The target is a 2Fe-2S iron-sulfur cluster-binding protein from Hyphomicrobiales.

Target sequence: MSISSVSSRRRRSIDPDTKPFTLSLARSGAEIQVRAGQTMLAALQEGGIDIATSCCGGICGACKVGWIEGKPVHRDRILSPYERERYLMVCVAGSDAERLVLDL

Starting nanobody, numbered sequentially rather than by an antibody scheme: QVQLQESGGGLVQPGGSLRLSCAASGTSSSSRAAGWYRQAPGKERELVASINSAGRTNYAESVEGRFTISRDNVKNTLYLQMNSLKPEDTAMYYCRDFRSGSWGQGTQVTVSS

Predicted starting complex, target first:
Amino acid sequence: MSISSVSSRRRRSIDPDTKPFTLSLARSGAEIQVRAGQTMLAALQEGGIDIATSCCGGICGACKVGWIEGKPVHRDRILSPYERERYLMVCVAGSDAERLVLDL
Amino acid sequence: QVQLQESGGGLVQPGGSLRLSCAASGTSSSSRAAGWYRQAPGKERELVASINSAGRTNYAESVEGRFTISRDNVKNTLYLQMNSLKPEDTAMYYCRDFRSGSWGQGTQVTVSS
């Protein structure tokens, strides 16, 4: 298994946010189900939501979306701790809560 | 389960003001993420104002500077102060609790000369 330059944390093939959760889109009022193992980006695209993408790996910033309420799990490499209070990268982020409210 | 009840709607002349209230029951007194939506006849429901757990507010462009969302965590009540009302603000207004996804019944606002 490949790990980053810090070997003390090993990424598991299954982690807590592989459970399904609901994306609540605050602007439209729509709700989108994110299946176990599905990315937020994939779920949004299935729901017809157009999200800018580039690298899809959490390093370019193209999939940055505001979040309003929830417990996001951040997996990007570019947002500061301050930015993560307001934004997440939908291509890689997950949720520790059953509902995550996005500024969409 | 959260139950929401809106009040404060009514008939008002253009340029007037109303304050909407949304009382919540079945919740704790902690800060809640919530929003106000409106639906005019023949249109889809739209978000007009929101407030998150940290107190950050957001507004639709059409109401920015005229409407103010606030809450009272002790009374478990969400407010929408609506100033400088226009005929296009005529709609049924709903509050929504973002955590539960629950909606209120709505309160009618009619702005007519």

Every structure and binding effect described here is a computational prediction, not a measurement.

Does F98→G make this nanobody a better binder? F98, in its CDR3 loop, rests against target A26, I68 and V101, and its backbone hydrogen-bonds to target R99.

Prediction: No, a far worse one. The mutant has no reliable docked position. Glycine removes the ring and loosens the backbone, probably costing the loop a hydrophobic anchor.

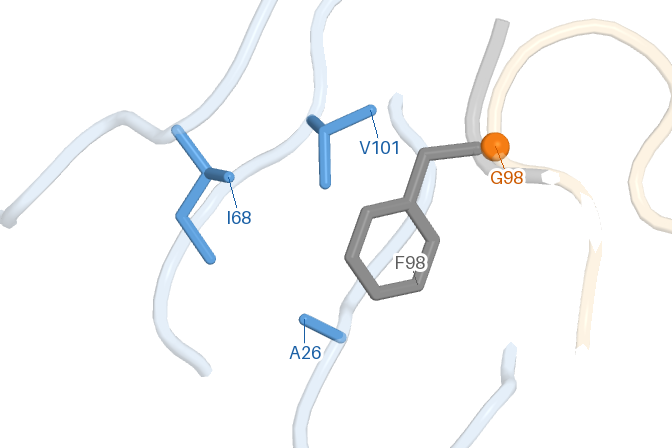
F98→G beside target A26, I68 and V101, with the old side chain gray, the new one orange and target residues blue. Only one of the repeated predictions is pictured each time, with dashes for its possible hydrogen bonds; some don't hold up in repeat predictions, and the text doesn't count them.

Does S53→P + R99→H + S100→A disrupt association with the target? Binder S53, in CDR2, hydrogen-bonds to target E69 through both backbone and side chain. The backbone of binder R99 bonds to the target's own R99, which S100 only grazes.

Prediction: Yes, association is disrupted. No convincing complex emerges. Proline has neither a backbone NH nor a hydroxyl to offer target E69, a plausible cause, though the other replacements may contribute.

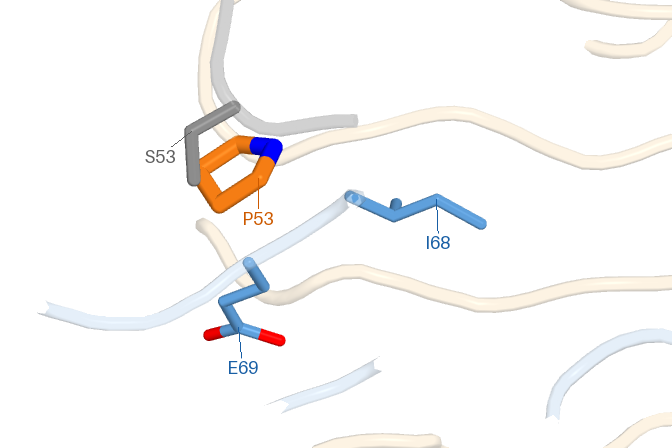
S53→P beside target I68 and E69.

What's the verdict on R99→N alone? This binder arginine contacts target R99 through a backbone hydrogen bond.

Prediction: Favourable, as binding improves. Asparagine keeps the same bond, so the contacts don't explain the gain. The mutant becomes the best design so far.

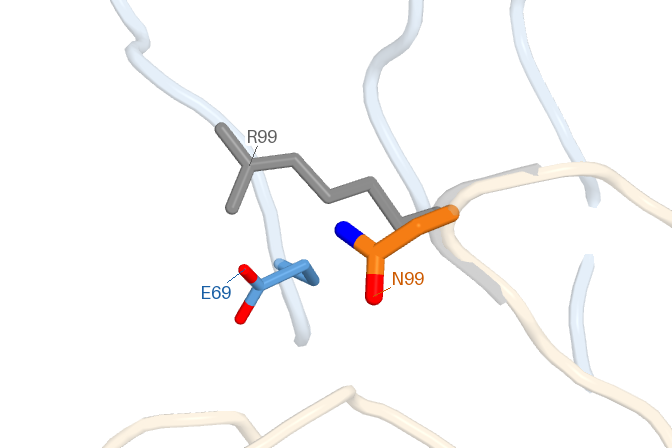
Binder R99→N beside target E69.

Would you keep S50→V + R56→F or drop it? In CDR2, S50 brushes target I68. R56 hydrogen-bonds to the backbones of target W67 and E85 while lying against the like-charged target R86.

Prediction: Drop it; binding suffers. V50 settles against target I68 and F56 against R86, but the arginine's hydrogen bonds vanish and binder Y37 loses its packing with target A26. Those losses may outweigh the new nonpolar contact.

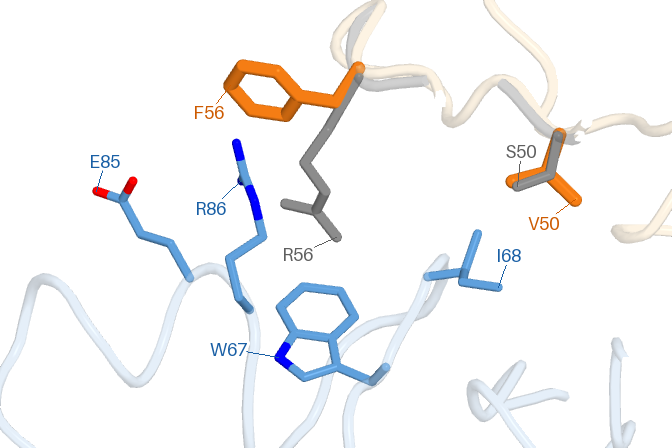
S50→V + R56→F with target W67, I68, E85 and R86.

Does A33→P + R96→Y + S100→R make a better binder? A33, in CDR1, touches target E69. In CDR3, R96 forms a salt bridge with target E31, and both it and S100 lie near target R99.

Prediction: No, a much worse one. P33 still meets target E69, Y96 hydrogen-bonds to target S24 and E31, and R100 makes only glancing contact. The lost salt bridge or proline's backbone constraint could be responsible.

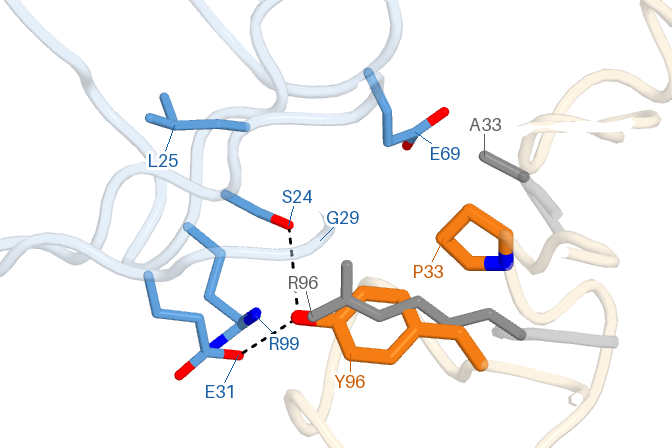
A33→P + R96→Y with target residues including S24, E31, E69 and R99.

Does S53→H disrupt association? The binder's serine holds target E69 with backbone and side-chain hydrogen bonds.

Prediction: Yes, association is weakened. Histidine retains both kinds of bond and adds packing against E69, so the contacts offer no clear explanation.

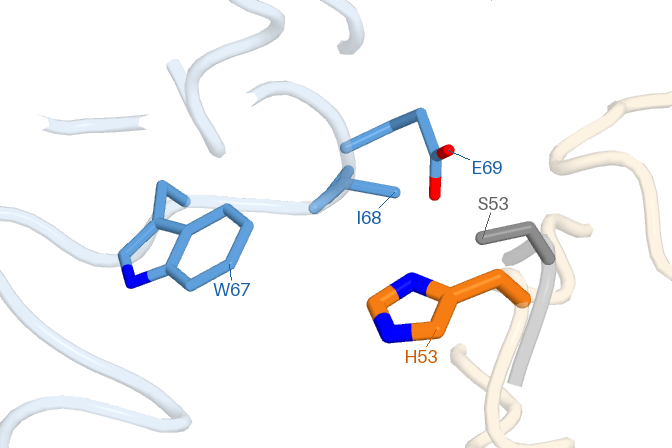
S53→H beside target W67, I68 and E69.

What's the verdict on R56→F by itself? The binder's arginine bonds to the target backbone at W67 and E85, close to the positive charge of target R86.

Prediction: Unfavourable, with weaker binding. F56 lies against target E85 and R86, and binder N99 gains a hydrogen bond to target E69. However, the arginine's bonds go, along with those from binder N52 and S53 to target I68 and E69. The ring apparently fails to make up for that polar network here.

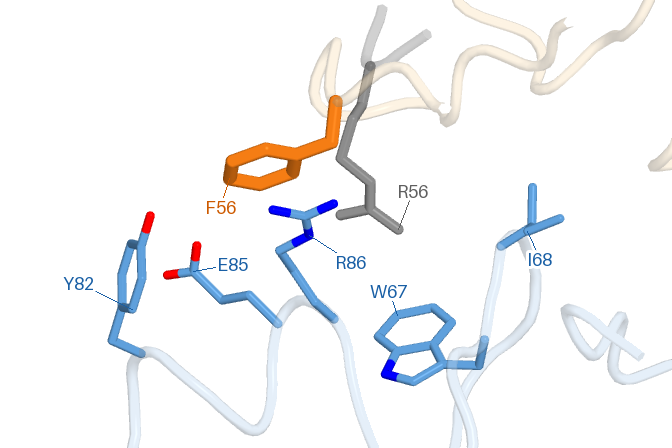
R56→F with target W67, I68, Y82, E85 and R86.

Would you keep S31→I + A54→R + N99→E or drop it? Binder S31 and A54 have no lasting target contact, while N99 has its backbone bond to target R99.

Prediction: Either way; binding hardly shifts. I31 stays out of contact, R54 skims target E85, and E99 only grazes target R99. That backbone bond may be dispensable. The R99→N mutant remains the best design so far.

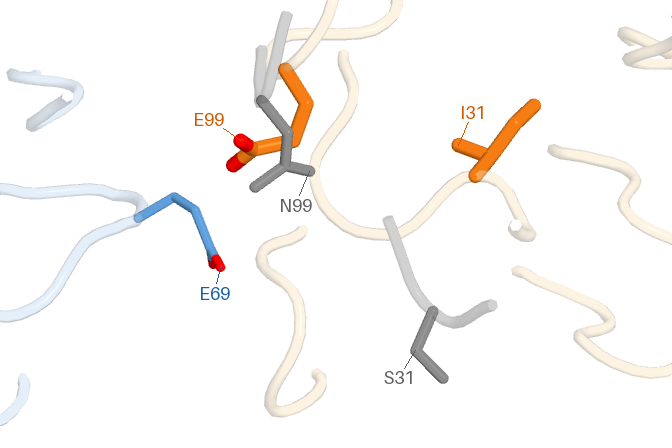
S31→I + N99→E with target E69.

Does A33→E + N52→K + R56→Q improve the binder? A33 sits against target E69, N52 touches target I68 and bonds to its backbone, and R56 bonds to the backbones of target W67 and E85.

Prediction: No, it makes it far worse. The nanobody cannot be placed with confidence. A glutamate beside target E69 may be repelled, and the other replacements may disturb CDR2's hydrogen bonds.

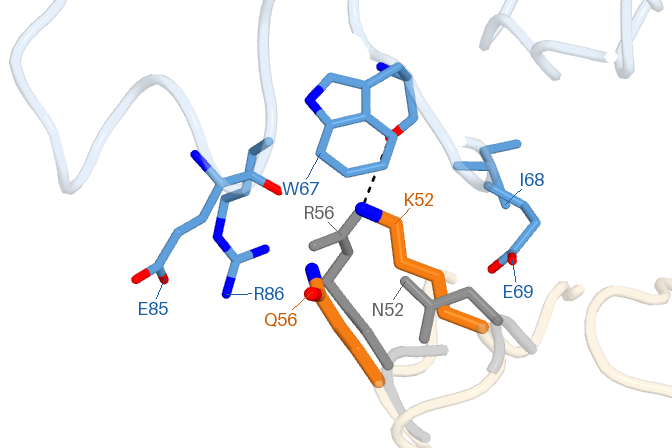
N52→K + R56→Q with target W67, I68, E69, E85 and R86.

Does R56→F + N99→K + G101→A disrupt association? Binder R56 bonds to target W67 and E85, N99 bonds to target R99, and G101 lightly touches target E31 and R99.

Prediction: No, association is promoted. The nanobody shifts, laying F56 against target Y82 as well as E85 and R86. K99 keeps the backbone bond and joins F98 against target E69, while A101 grazes target R99. Binder A33 reaches target I68, N52 moves its hydrogen bond to target E85's backbone, and S53 releases target E69.

Since R56→F alone fares worse, the ring seems to need one or both CDR3 replacements, perhaps to favour this new seating. All three carry forward.

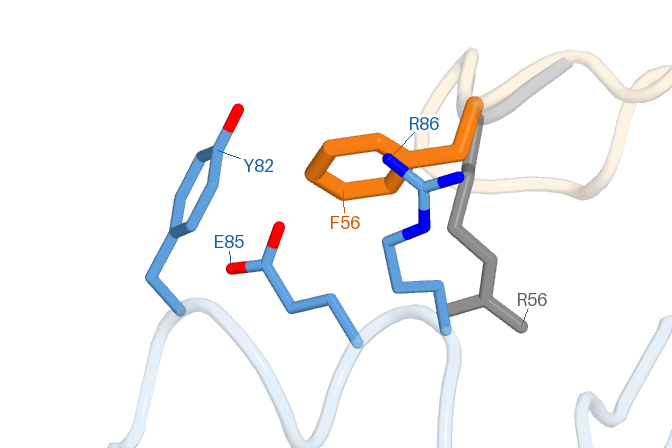
R56→F with target Y82, E85 and R86, the old binder laid onto the new pose.

What's the verdict on I51→F + N52→G + S100→G? Binder I51 brushes target I68, N52 rests on it while bonding to target E85's backbone, and S100 has no steady partner.

Prediction: Strongly unfavourable, with much weaker binding. F51 and G52 scarcely reach target I68, and G100 remains free. Binder S53 gains a backbone bond to I68, but K99 loses its bond to target R99, and binder R96 now sits near that positive charge. Losing the asparagine side chain is a likely contributor, though it isn't isolated.

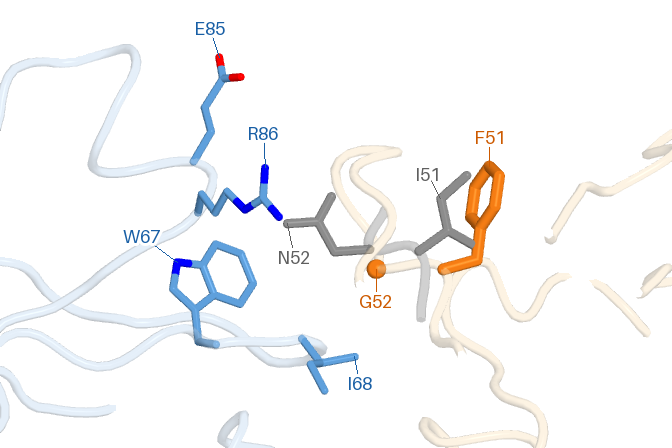
I51→F + N52→G with target W67, I68, E85 and R86.

Would you keep R32→S + A33→V + F56→R or drop it? Binder R32 has no stable contact, A33 meets target I68 and E69, and F56 covers target Y82, E85 and R86.

Prediction: Drop it; binding suffers badly. The pose shifts, restoring CDR2's earlier bonds to target I68 and E69. S32 stays free, and R56 bonds to target E85's backbone near the like-charged R86. Neither V33 nor F98 now packs against target I68, suggesting that the recovered bonds cannot replace the lost packing.

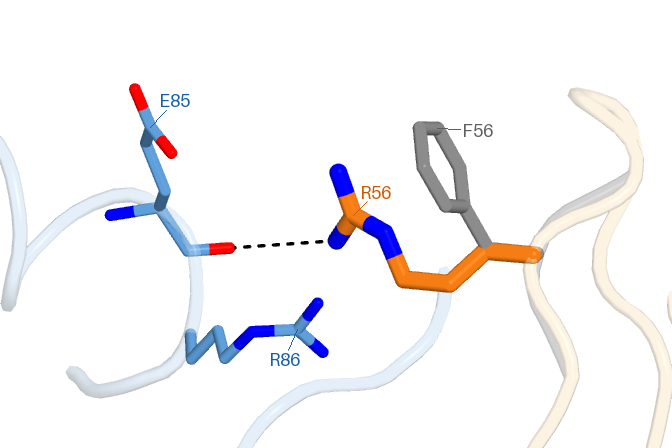
F56→R with target E85 and R86, the old binder laid onto the new pose.

Does A33→V + F56→R + K99→Y make a better binder? A33 contacts target I68 and E69, F56 lies on the target's Y82 patch, and K99 touches target E69 while bonding to target R99.

Prediction: No, a worse one. In a shifted pose, Y99 lies against target S24, R99 and V101, and S53 regains target E69. But V33 misses target I68, R56 makes only faint contact, and F98 loses its backbone bond. Giving up the ring at 56 may again be part of the cost.

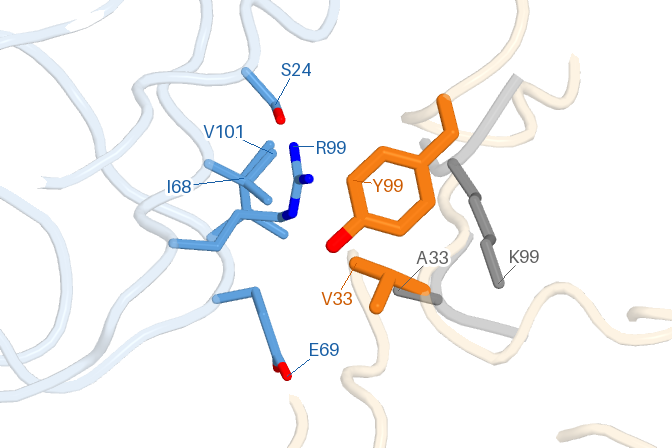
A33→V + K99→Y with target S24, I68, E69, R99 and V101, the old binder laid onto the new pose.

Does N58→L disrupt association? This CDR2 asparagine only just reaches target D103.

Prediction: Yes, association is disrupted. Leucine presses against D103, possibly shielding the carboxylate from water without supplying a hydrogen bond in return.

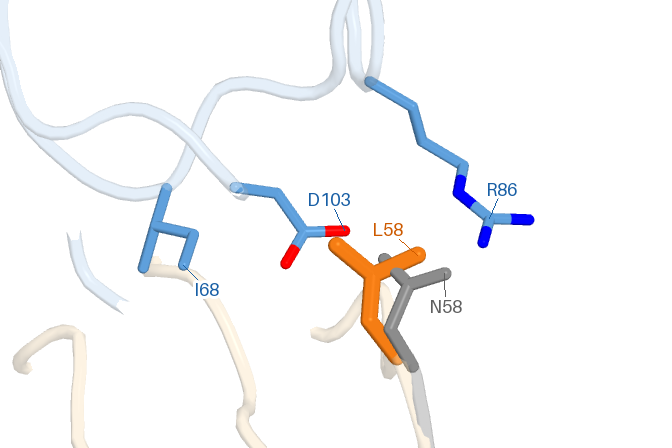
N58→L with target I68, R86 and D103.

What's the verdict on N52→I + N58→K? Binder N52 touches target I68 and bonds to E85's backbone, while N58 skims target D103.

Prediction: Unfavourable, as binding weakens. K58 forms a salt bridge with target D103 and I52 still meets target I68, but isoleucine's side chain cannot hydrogen-bond. The lost bond may matter more than the added charge pair.

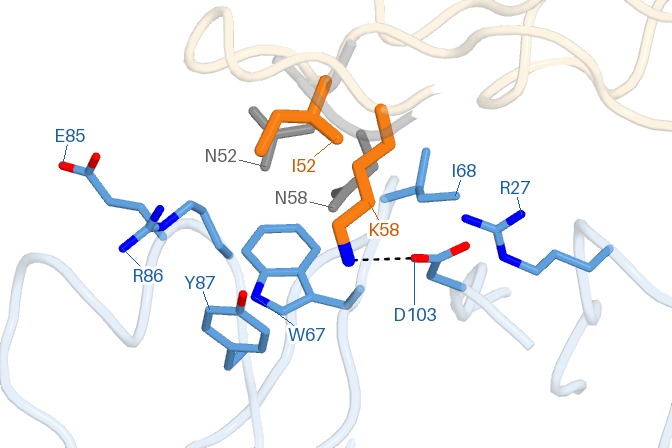
N52→I + N58→K with target residues including I68, E85 and D103.

Would you keep S50→V + S53→H or drop it? In the best design so far, both binder serines make only slight contact with target I68.

Prediction: Keep it; binding improves. V50 nestles against target I68. H53 lies against target W67 and E85, bonds to E85's backbone, and pairs backbone to backbone with I68. Binder N52 gains a bond to target W67's backbone, and N58 gains one to target D103.

Both replacements appear in earlier losing mutants. The intervening pose shift may explain the difference, since position 53 is no longer tied to target E69. The pair carries forward together.

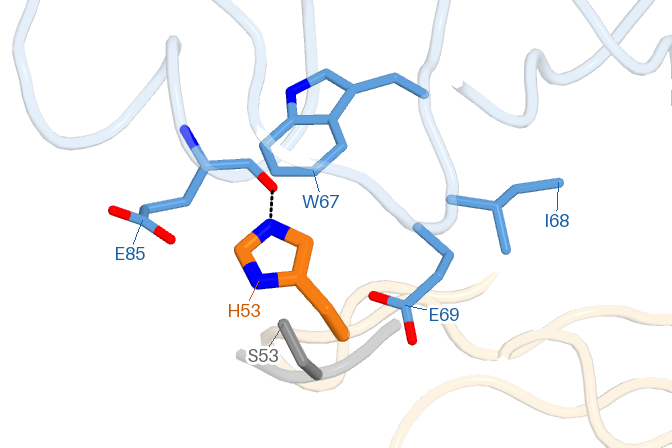
S53→H with target W67, I68, E69 and E85.

Does F56→R + N58→R make a better binder? F56 spans target Y82, E85 and R86, and N58 now hydrogen-bonds to target D103.

Prediction: No, a far worse one. R58 forms a salt bridge with target D103 and bonds to the backbones of W67 and R86, but R56 trades the ring's packing for a like charge near target R86. The pose shifts: N52 and H53 bond to target I68 and E69 respectively, N52 releases target W67 and E85, and A33 leaves target I68. The new polar contacts seem a poor exchange.

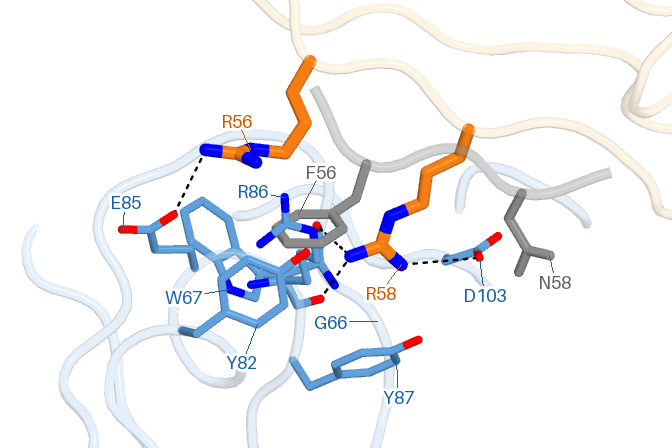
F56→R + N58→R with target residues including W67, Y82, E85, R86 and D103.

Does N52→E + H53→M + F98→V disrupt association? Binder N52 and H53 engage target W67, I68 and E85, while F98 sits on target A26, I68 and V101.

Prediction: Yes, severely. No dependable binding position remains. Disturbing CDR2's hydrogen bonds while shrinking CDR3's anchor probably removes too much at once.

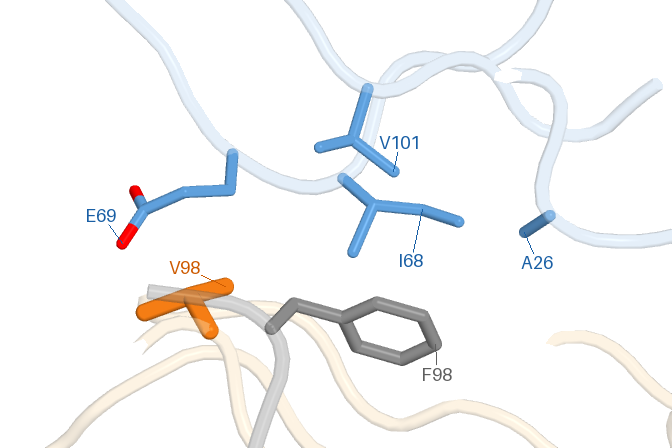
F98→V with target A26, I68, E69 and V101, the mutant laid onto the earlier design's pose.

What's the verdict on T57→I + Y59→M? The backbone of binder T57 bonds to target R86, and Y59 brushes target R27.

Prediction: Neutral. Binding is essentially unchanged. Neither new residue holds a steady contact, which suggests the old contacts contribute little. These replacements are not carried forward.

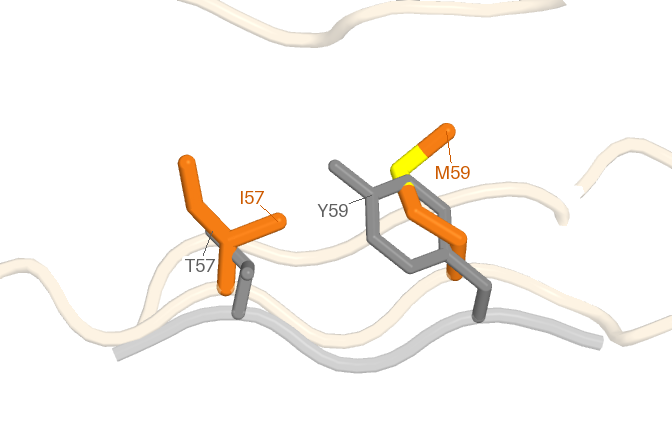
T57→I + Y59→M, with no target residue close enough to draw.

The best design overall carries S50→V + S53→H + R56→F + R99→K + G101→A. It has a confidently modelled interface and is predicted to bind far better than the starting nanobody.

Final sequence: QVQLQESGGGLVQPGGSLRLSCAASGTSSSSRAAGWYRQAPGKERELVAVINHAGFTNYAESVEGRFTISRDNVKNTLYLQMNSLKPEDTAMYYCRDFKSASWGQGTQVTVSS

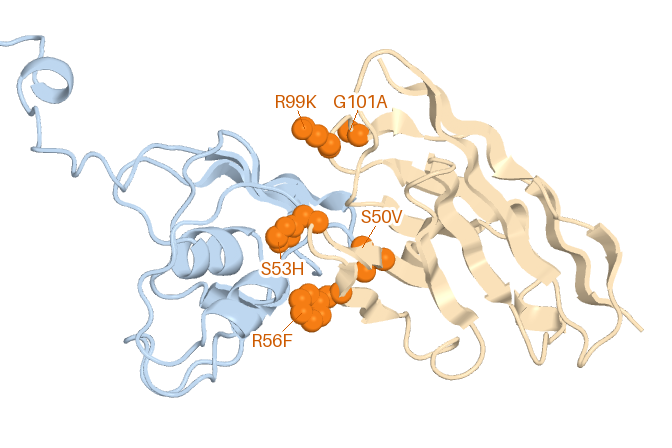
The final complex, with the target pale blue, the binder pale orange and side chains that differ from the start as orange spheres.

For this target, the predictions favour two aromatic anchors on the binder: F98 against target A26, I68 and V101, and F56 against target Y82, E85 and R86. The second pays off only in company, here with K99 and A101. Small nonpolar A33 and V50 add packing around target I68, while framework Y37 and L47, never varied, contact the target around A26 and R27.

In CDR2, the predictions favour polar side chains that reach the target's backbone, with N52 bonding to target W67 and E85, and H53 to E85 once the pose has shifted. Facing target D103, asparagine at binder position 58 fares better than leucine. Binder positions 31, 54, 57 and 59 appear tolerant.

The predictions argue against shrinking F98, replacing N52, or returning arginine to position 56 once the ring is seated, although most of that evidence comes from combined replacements. Mutants that enlarge A33 also fare poorly, and a new salt bridge to target D103 is not expected to make up for losing the F56 ring or N52's hydrogen bonding.